Client: How does a nanobody grip a stretch of beta strands where bulky aromatic rings lie among charged side chains and polar backbone groups? That is the problem posed by my target, an (S)-ureidoglycine aminohydrolase cupin domain-containing protein from Petrosaviidae.

The target sequence is: MASPMVATPVQLRTSTGRLSFSSSSPPSAAPRRRFAAVRASAEAMATEKLGIRVERNPPESRLSELGVRQWPKWGCEKSKFPWTYSAKETCYLLQGKVKVYPEGHGEEFVEIAAGDLVVFPKGMSCTWDVAEAVDKHYNFE

The starting nanobody is: QLQLVESGGGLVQAGGSMRLSCAASRNIDDLWMGWHRQAPGKQRELVAKIVQTGTKYADSVKGRFTISRDNTKNTVYLQMNSLKVEDTAVYYCAAGSRSNSWDYWGQGTQVTVSS

Predicted complex (target, then binder):
């Protein structure tokens, strides 16, 4: 779900903010050598399902690095509606609980909620089933 | 800054049809767009709203009114069929970034349905 109030897109280029590893537990490392491994593990432990990437409760330093809190805001009440992403969207939910059903996957869904940093791929069509009213920051690429 | 300009209102006989248009001053693709109406002495009420292709209608107009949009023209339409005298009102186009809060409003266009 995206609703830009600003016509000019924000370029977001972070070469070091995303690292990849496999695990159900986000952090697992000690400070020095493991600081790099912990950052790598946390990014590797962010889940991706049905093309939607979800990072649960990222630290404030992560949000500040991306500039999340300066992005425009969007929201909606409890509702159900279709949505198509004409551009890649990164968003951070301040409030809400949503089941997102990508087109072509039957009853499969990704649940997103307050505290989630979420990436939707360009071109995805889905249905948003909003169980709790949404308030989010968002950015298009 | 978003400006909304309604057109297409006027006088129509009951049972007739009319199409309202709402031209937006900029891209509205991700906004909630809606038509509201206010009859004399009554509260303004939502008639229909749309976000992308998702629509919702007031019960009093379901099956008679259709909201649609043309993104190439930044325009939202309200097709009103089988008009009744009780549809007489000033019709307003509105837009917002939230599904139940409207940040921008047009000046309104009068629709009068005569018997």
């Amino acid at each position: 779900m995206a609703s830009p109030m600003v016509a000019t897109p924000v370029q977001l280029r972070t070469s070091t903010g995303r690292l990849s590893f496999s695990s159900s537990s986000p952090p697992s490392a000690a400070p020095r050598r493991r600081f790099a491994a912990v950052r790598a593990s946390a990014e590797a432990m962010a889940t991706e399902k049905l093309g939607i990437r979800v990072e649960r409760n990222p630290p404030e330093s992560r949000l500040s690095e991306l500039g999340v809190r300066q992005w425009p805001k969007w929201g909606c009440e409890k509702s159900k509606f279709p949505w198509t992403y004409s551009a890649k969207e990164t968003c951070y939910l301040l409030q809400g609980k949503v089941k997102v059903y990508p087109e072509g996957h039957g009853e499969e869904f990704v649940e997103i909620a307050a505290g989630d940093l979420v990436v939707f791929p360009k071109g995805m069509s889905c249905t948003w089933d909003v169980a709790e009213a949404v308030d989010k920051h968002y950015n298009f690429e | 800054q978003l400006q909304l300009v309604e057109s297409g209102g006027g006088l129509v006989q009951a049972g007739g049809s009319m199409r309202l248009s709402c031209a937006a001053s900029r891209n509205i693709d991700d906004l909630w767009m809606g038509w509201h109406r206010q009859a004399p002495g009554k509260q303004r009420e939502l008639v229909a709203k749309i976000v992308q292709t998702g629509t919702k209608y007031a019960d009093s107009v379901k099956g008679r009114f259709t909201i649609s949009r043309d993104n190439t023209k930044n325009t939202v339409y309200l097709q009103m069929n089988s008009l009744k005298v009780e549809d007489t009102a000033v019709y307003y186009c509105a837009a917002g970034s939230r599904s139940n809060s409207w940040d921008y409003w047009g000046q309104g266009t009068q629709v009068t349905v005569s018997s």

Consultant: Every structure and binding effect discussed here is computed, with nothing measured. Numbering runs sequentially along each chain, without an antibody scheme. At the start, the binder's CDR1 and CDR2 loops lie against the target's rings, while CDR3 runs along target Gly75 to Glu77.

Client: What does p.Asp30Ile do in CDR1?

Consultant: It is predicted to bind better and becomes the running best. Aspartate rests against target Phe140. Isoleucine also reaches target Ser3, Pro4 and Trp83, and its backbone hydrogen-bonds to Trp74. A nonpolar side chain probably suits these aromatic surroundings better than a charge that is costly to bury.

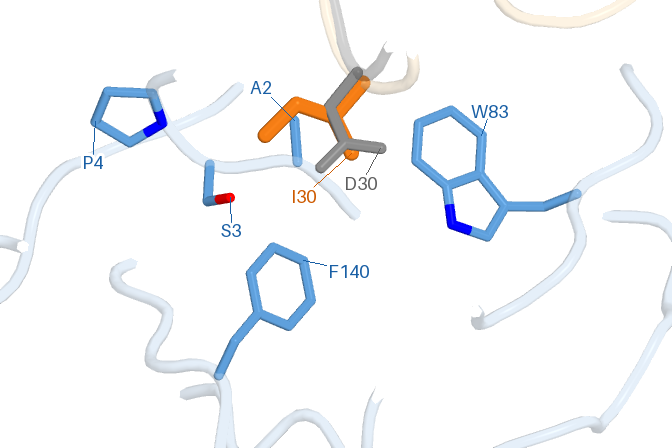
The p.Asp30Ile site, with the old side chain gray, the new one orange, and target residues including Pro4, Trp83 and Phe140 blue. These views use one predicted model apiece and draw its polar contacts as dashes; the discussion ignores those that don't recur across predictions.

Client: And p.Gln52Phe in CDR2?

Consultant: That ranks far worse, so glutamine stays. It lies against target Trp83 and hydrogen-bonds to the backbone of Thr84. The variant cannot be placed reliably, perhaps because phenylalanine has no way to make that bond.

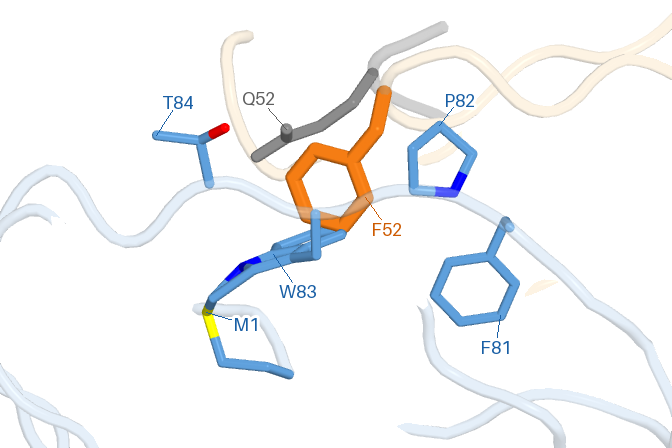
The p.Gln52Phe variant laid onto the earlier pose, near target Trp83 and Thr84.

Client: How does p.Ile30Val compare?

Consultant: It ranks about the same, and isoleucine is kept. The binder shifts, and valine retains the backbone bond to target Trp74 without isoleucine's packing. That packing may therefore matter less than having the bond or removing the acid.

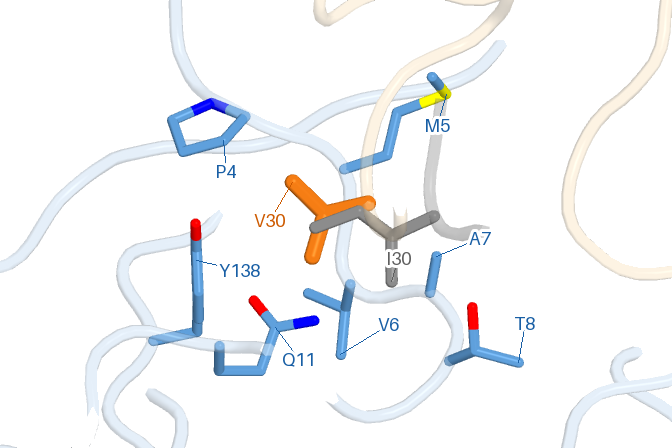
The p.Ile30Val site with target Pro4, Met5 and Tyr138.

Client: What about p.Asn27Met in CDR1?

Consultant: Predicted binding is worse, so the mutation is dropped. Neither side chain touches the target consistently, and the contacts leave the result unexplained.

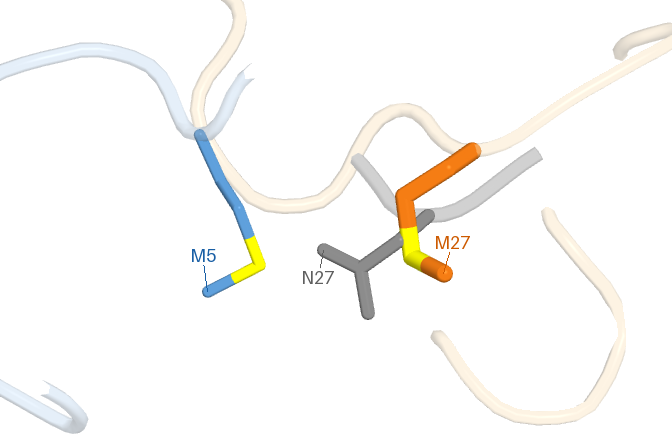
The p.Asn27Met site with target Met5.

Client: What comes of p.Gly54Tyr in CDR2?

Consultant: This variant ranks far better and becomes the running best. Glycine only grazes target Phe81 and Pro82, whereas tyrosine settles against Phe81. The pose changes too: binder Arg98 leaves target Gly75 and nears the like charge of target Lys73. Contact between the rings plausibly outweighs those costs.

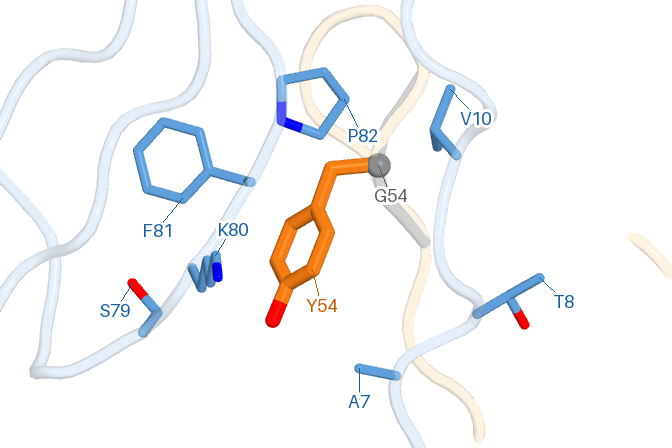
The p.Gly54Tyr site near target Phe81 and Pro82, with the old binder laid onto the new pose.

Client: And p.Lys56His, further along CDR2?

Consultant: It ranks worse, so lysine remains. Lysine brushes target Glu77, while histidine has no lasting contact, although the shifted binder regains the contact of its Arg98 with target Gly75. Histidine is mostly neutral, so a weak attraction to the glutamate may be lost.

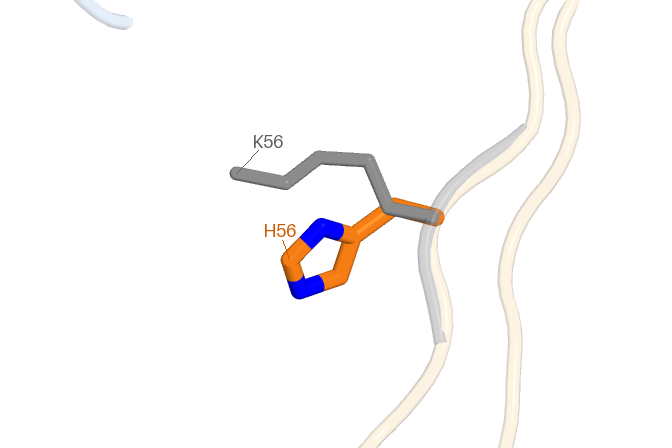
The p.Lys56His site, with the old binder laid onto the new pose and no target residue near enough to draw.

Client: How does p.Gln52Asp fare?

Consultant: It is predicted to bind far worse and is set aside. No dependable pose emerges. Aspartate is shorter than glutamine and charged, so it probably cannot both cover target Trp83 and bond to the Thr84 backbone.

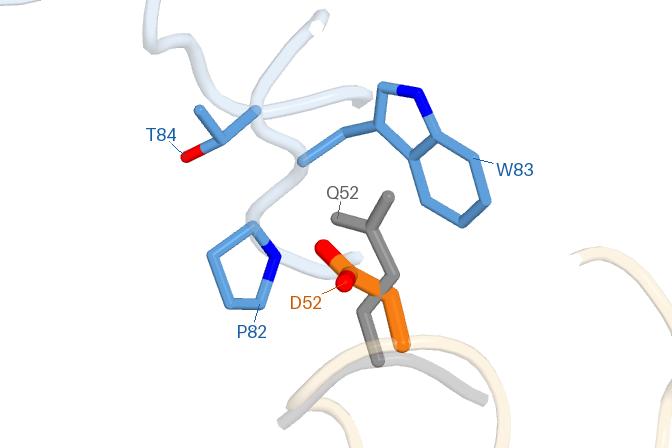
The p.Gln52Asp site with target Pro82, Trp83 and Thr84.

Client: What happens with p.Tyr54Asp?

Consultant: The variant ranks worse, and tyrosine stays. Aspartate still meets target Phe81 and adds Pro82. As the pose moves, binder Arg98 and Asn100 gain packing against target Gly75 and Glu77 respectively, but binder Lys49 loses a salt bridge to that glutamate. A carboxylate is presumably a poorer partner for Phe81 than a ring.

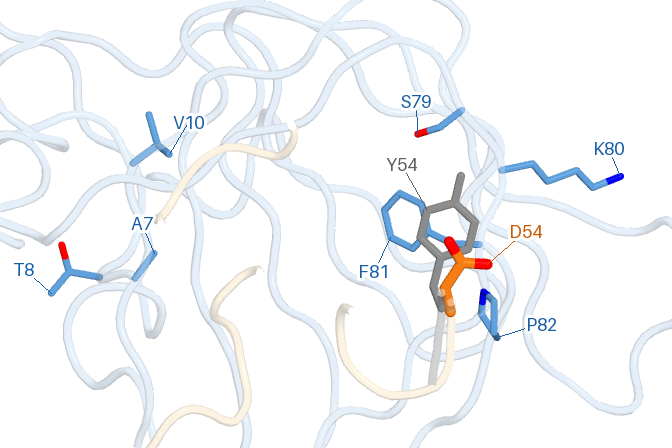
The p.Tyr54Asp site with target Lys80, Phe81 and Pro82.

Client: And p.Lys49Phe in CDR2?

Consultant: It is predicted to bind better, joining Ile30 and Tyr54 in the running best. The salt bridge to target Glu77 disappears, phenylalanine finds no regular partner, and the binder repositions. The contacts do not explain the gain, but the bridge appears dispensable.

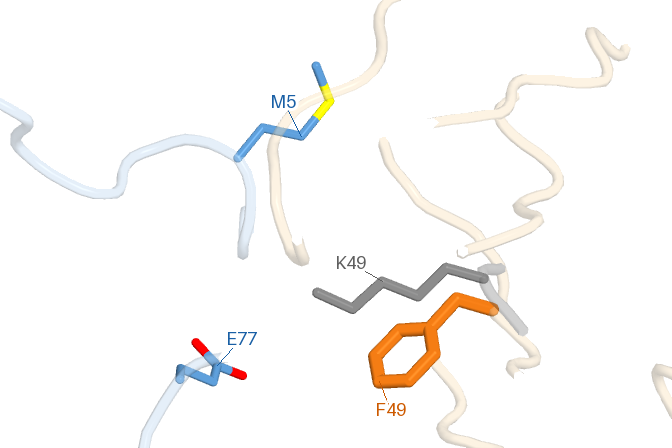
The p.Lys49Phe site with target Met5 and Glu77.

Client: Where does p.Tyr54Arg rank?

Consultant: Far worse, leaving the running best unchanged. Tyrosine's ring lies on target Phe81, while the arginine variant has no trustworthy placement. A flexible, charged chain may be a poor substitute there, particularly with target Lys78 and Lys80 nearby.

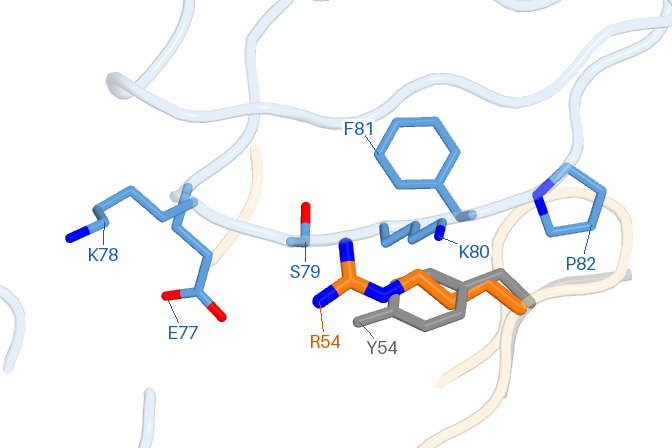
The p.Tyr54Arg variant laid onto the earlier pose, near target Lys78, Lys80 and Phe81.

Client: What does p.Gln52Phe do now that the binder carries Phe49 and Tyr54?

Consultant: Again it ranks far worse and is discarded. The pose is once more uncertain. Glutamine still touches target Trp83 and bonds to the Thr84 backbone in this background, suggesting that a neighbouring ring is not reason enough to give up a polar group.

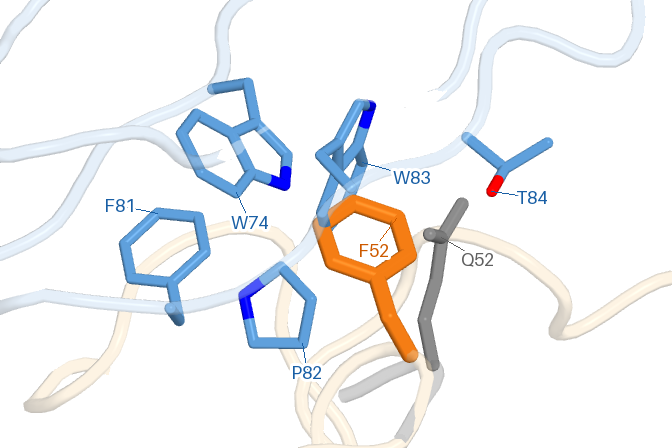
The p.Gln52Phe variant overlaid on the earlier pose, with target Trp74, Trp83 and Thr84.

Client: How about p.Trp32Leu in CDR1?

Consultant: Predicted binding is far worse, so tryptophan is retained. It lies against target Trp74 and Cys76 and hydrogen-bonds to the Gly75 backbone. Leucine gives no reliable pose, probably because it lacks both the broad indole face and its NH donor.

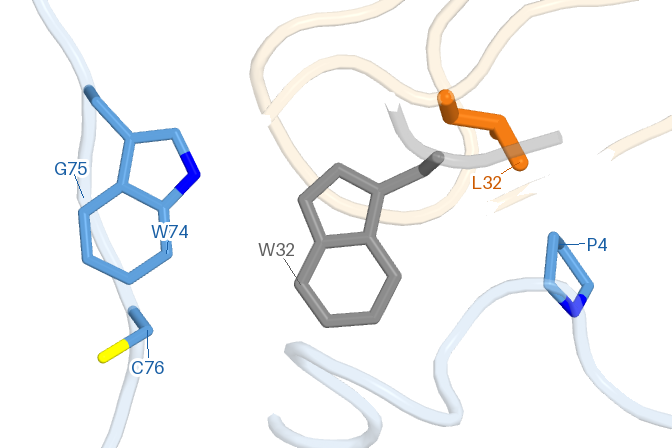
The p.Trp32Leu site with target Trp74, Gly75 and Cys76.

Client: And p.Ile30Met?

Consultant: The ranking is essentially unchanged, and isoleucine stays. Despite a shift in pose, both residues touch target Trp74, Trp83, Tyr138 and Phe140 in this background and keep the backbone bond to Trp74. This aromatic patch seems to accept several nonpolar shapes.

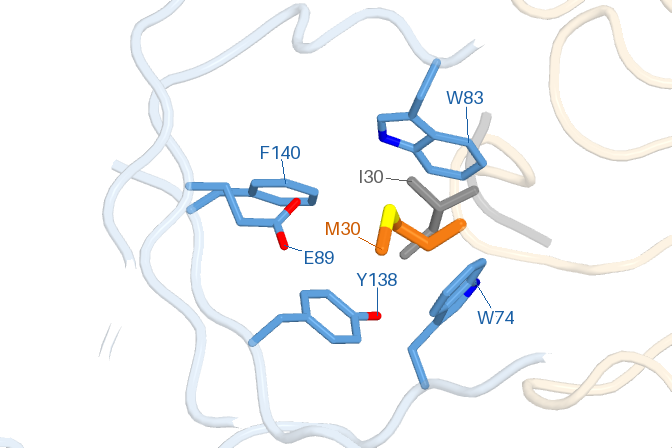
The p.Ile30Met site with target Trp74, Trp83, Tyr138 and Phe140.

Client: What does p.Ser99Asn do in CDR3?

Consultant: It ranks worse and is not kept. Serine pairs backbone to backbone with target Gly75 and also bonds to the Glu77 backbone. Asparagine merely skims that stretch, and in the altered pose binder Ile30 loses its packing against target Trp74. The larger side chain may prevent a close approach.

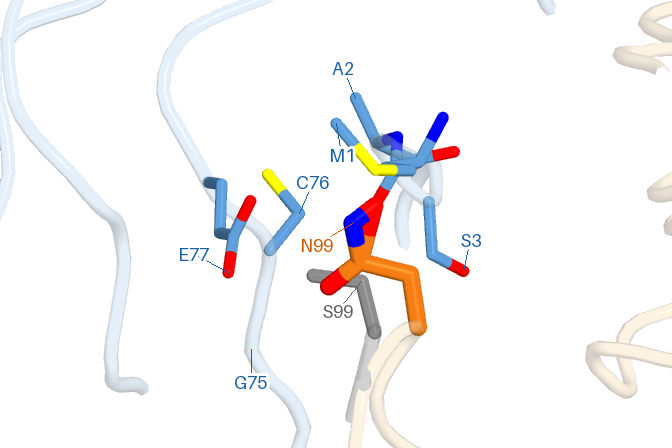
The p.Ser99Asn site with target Gly75, Cys76 and Glu77.

Client: How does p.Tyr54Trp compare?

Consultant: It ranks about level with the running best, so tyrosine stays. Tryptophan keeps the contact with target Phe81 and spreads onto Ser79 and Pro82. Either aromatic side chain seems to serve, with no evident benefit from the extra surface.

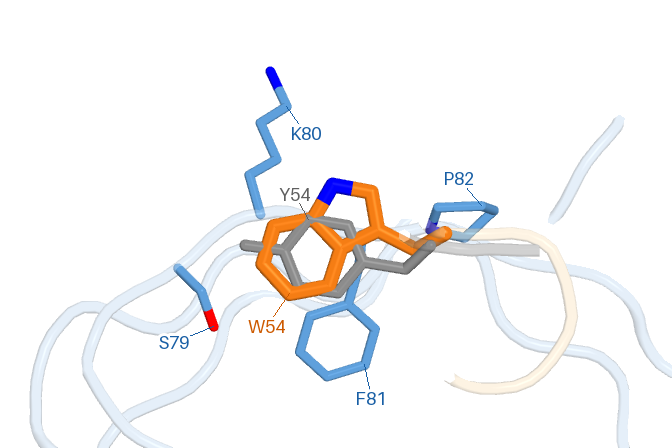
The p.Tyr54Trp site with target Ser79, Phe81 and Pro82.

Client: And p.Asn100Pro in CDR3?

Consultant: That is predicted to bind far worse, so asparagine remains. The mutation removes a hydrogen bond to target Glu77, and proline finds no stable contact. The binder moves, and its Ser99 also loses the bond to the Glu77 backbone. Proline cannot donate a hydrogen bond, and its rigid ring may distort the loop.

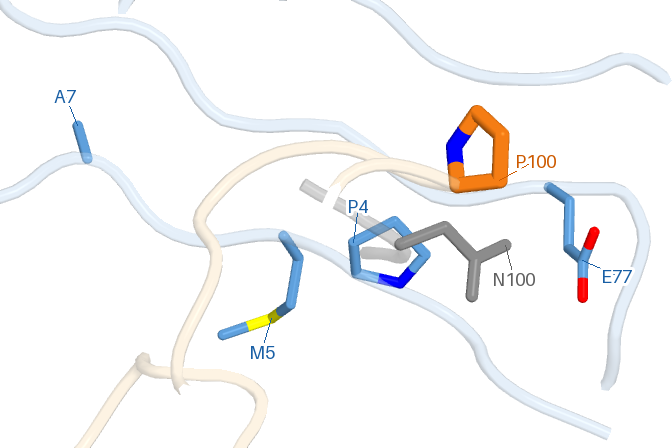
The p.Asn100Pro site with target Pro4, Met5 and Glu77.

Client: What about p.Asp29Ser in CDR1?

Consultant: The variant ranks far worse, and aspartate is kept. Aspartate hydrogen-bonds to target Ser86, whereas serine holds on to nothing consistently and the pose shifts. The shorter, uncharged side chain may be unable to sustain a bond that helps position the loop.

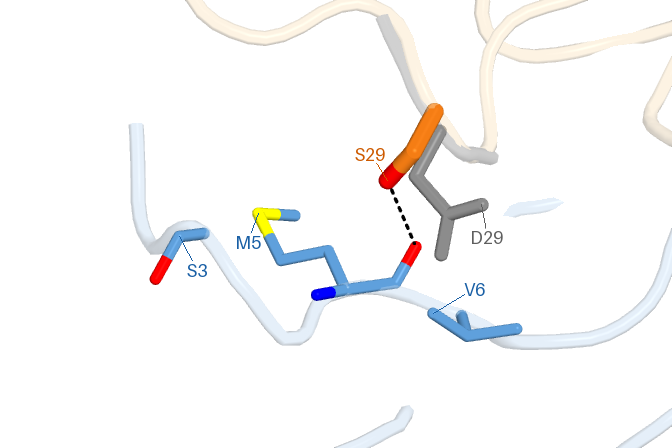
The p.Asp29Ser site near target Ser3, Met5 and Val6, with the old binder laid onto the new pose.

Client: Which design comes out best overall?

Consultant: It is p.Asp30Ile + p.Lys49Phe + p.Gly54Tyr, which ranks far better than the start and has a confidently predicted interface.

Its sequence is: QLQLVESGGGLVQAGGSMRLSCAASRNIDILWMGWHRQAPGKQRELVAFIVQTYTKYADSVKGRFTISRDNTKNTVYLQMNSLKVEDTAVYYCAAGSRSNSWDYWGQGTQVTVSS

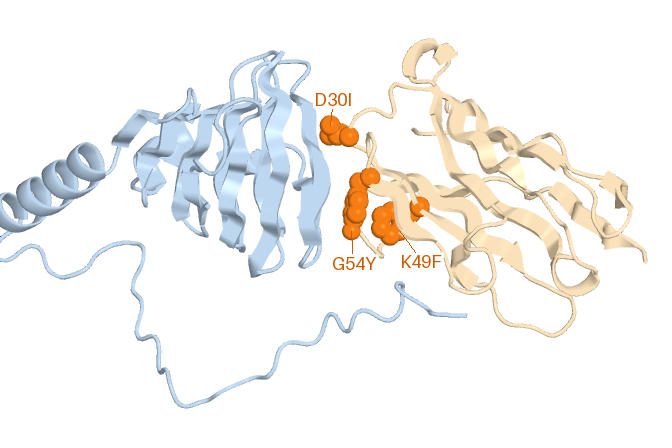
The whole final complex, with the target pale blue, the binder pale orange, and the side chains that differ from the start as orange spheres.

Client: So what does this target want from a binder?

Consultant: The predictions favor covering its rings while hydrogen-bonding to the backbone beside them. Binder position 30 suits a nonpolar side chain, with isoleucine, valine and methionine ranking similarly. Position 54 prefers tyrosine or tryptophan against target Phe81. Binder Trp32 and Gln52 each combine packing with a backbone bond, and the replacements tried rank far worse.

The predictions also favor keeping binder Asp29 for target Ser86, and the small, polar Ser99 and Asn100 along target Gly75 to Glu77. Binder Asn27, Phe49 and Lys56 outrank their alternatives for less clear reasons. The choices to avoid are an acid at 30, glycine or a charge at 54, leucine at 32, phenylalanine or aspartate at 52, and mutations that cost CDR3 its hydrogen bonds.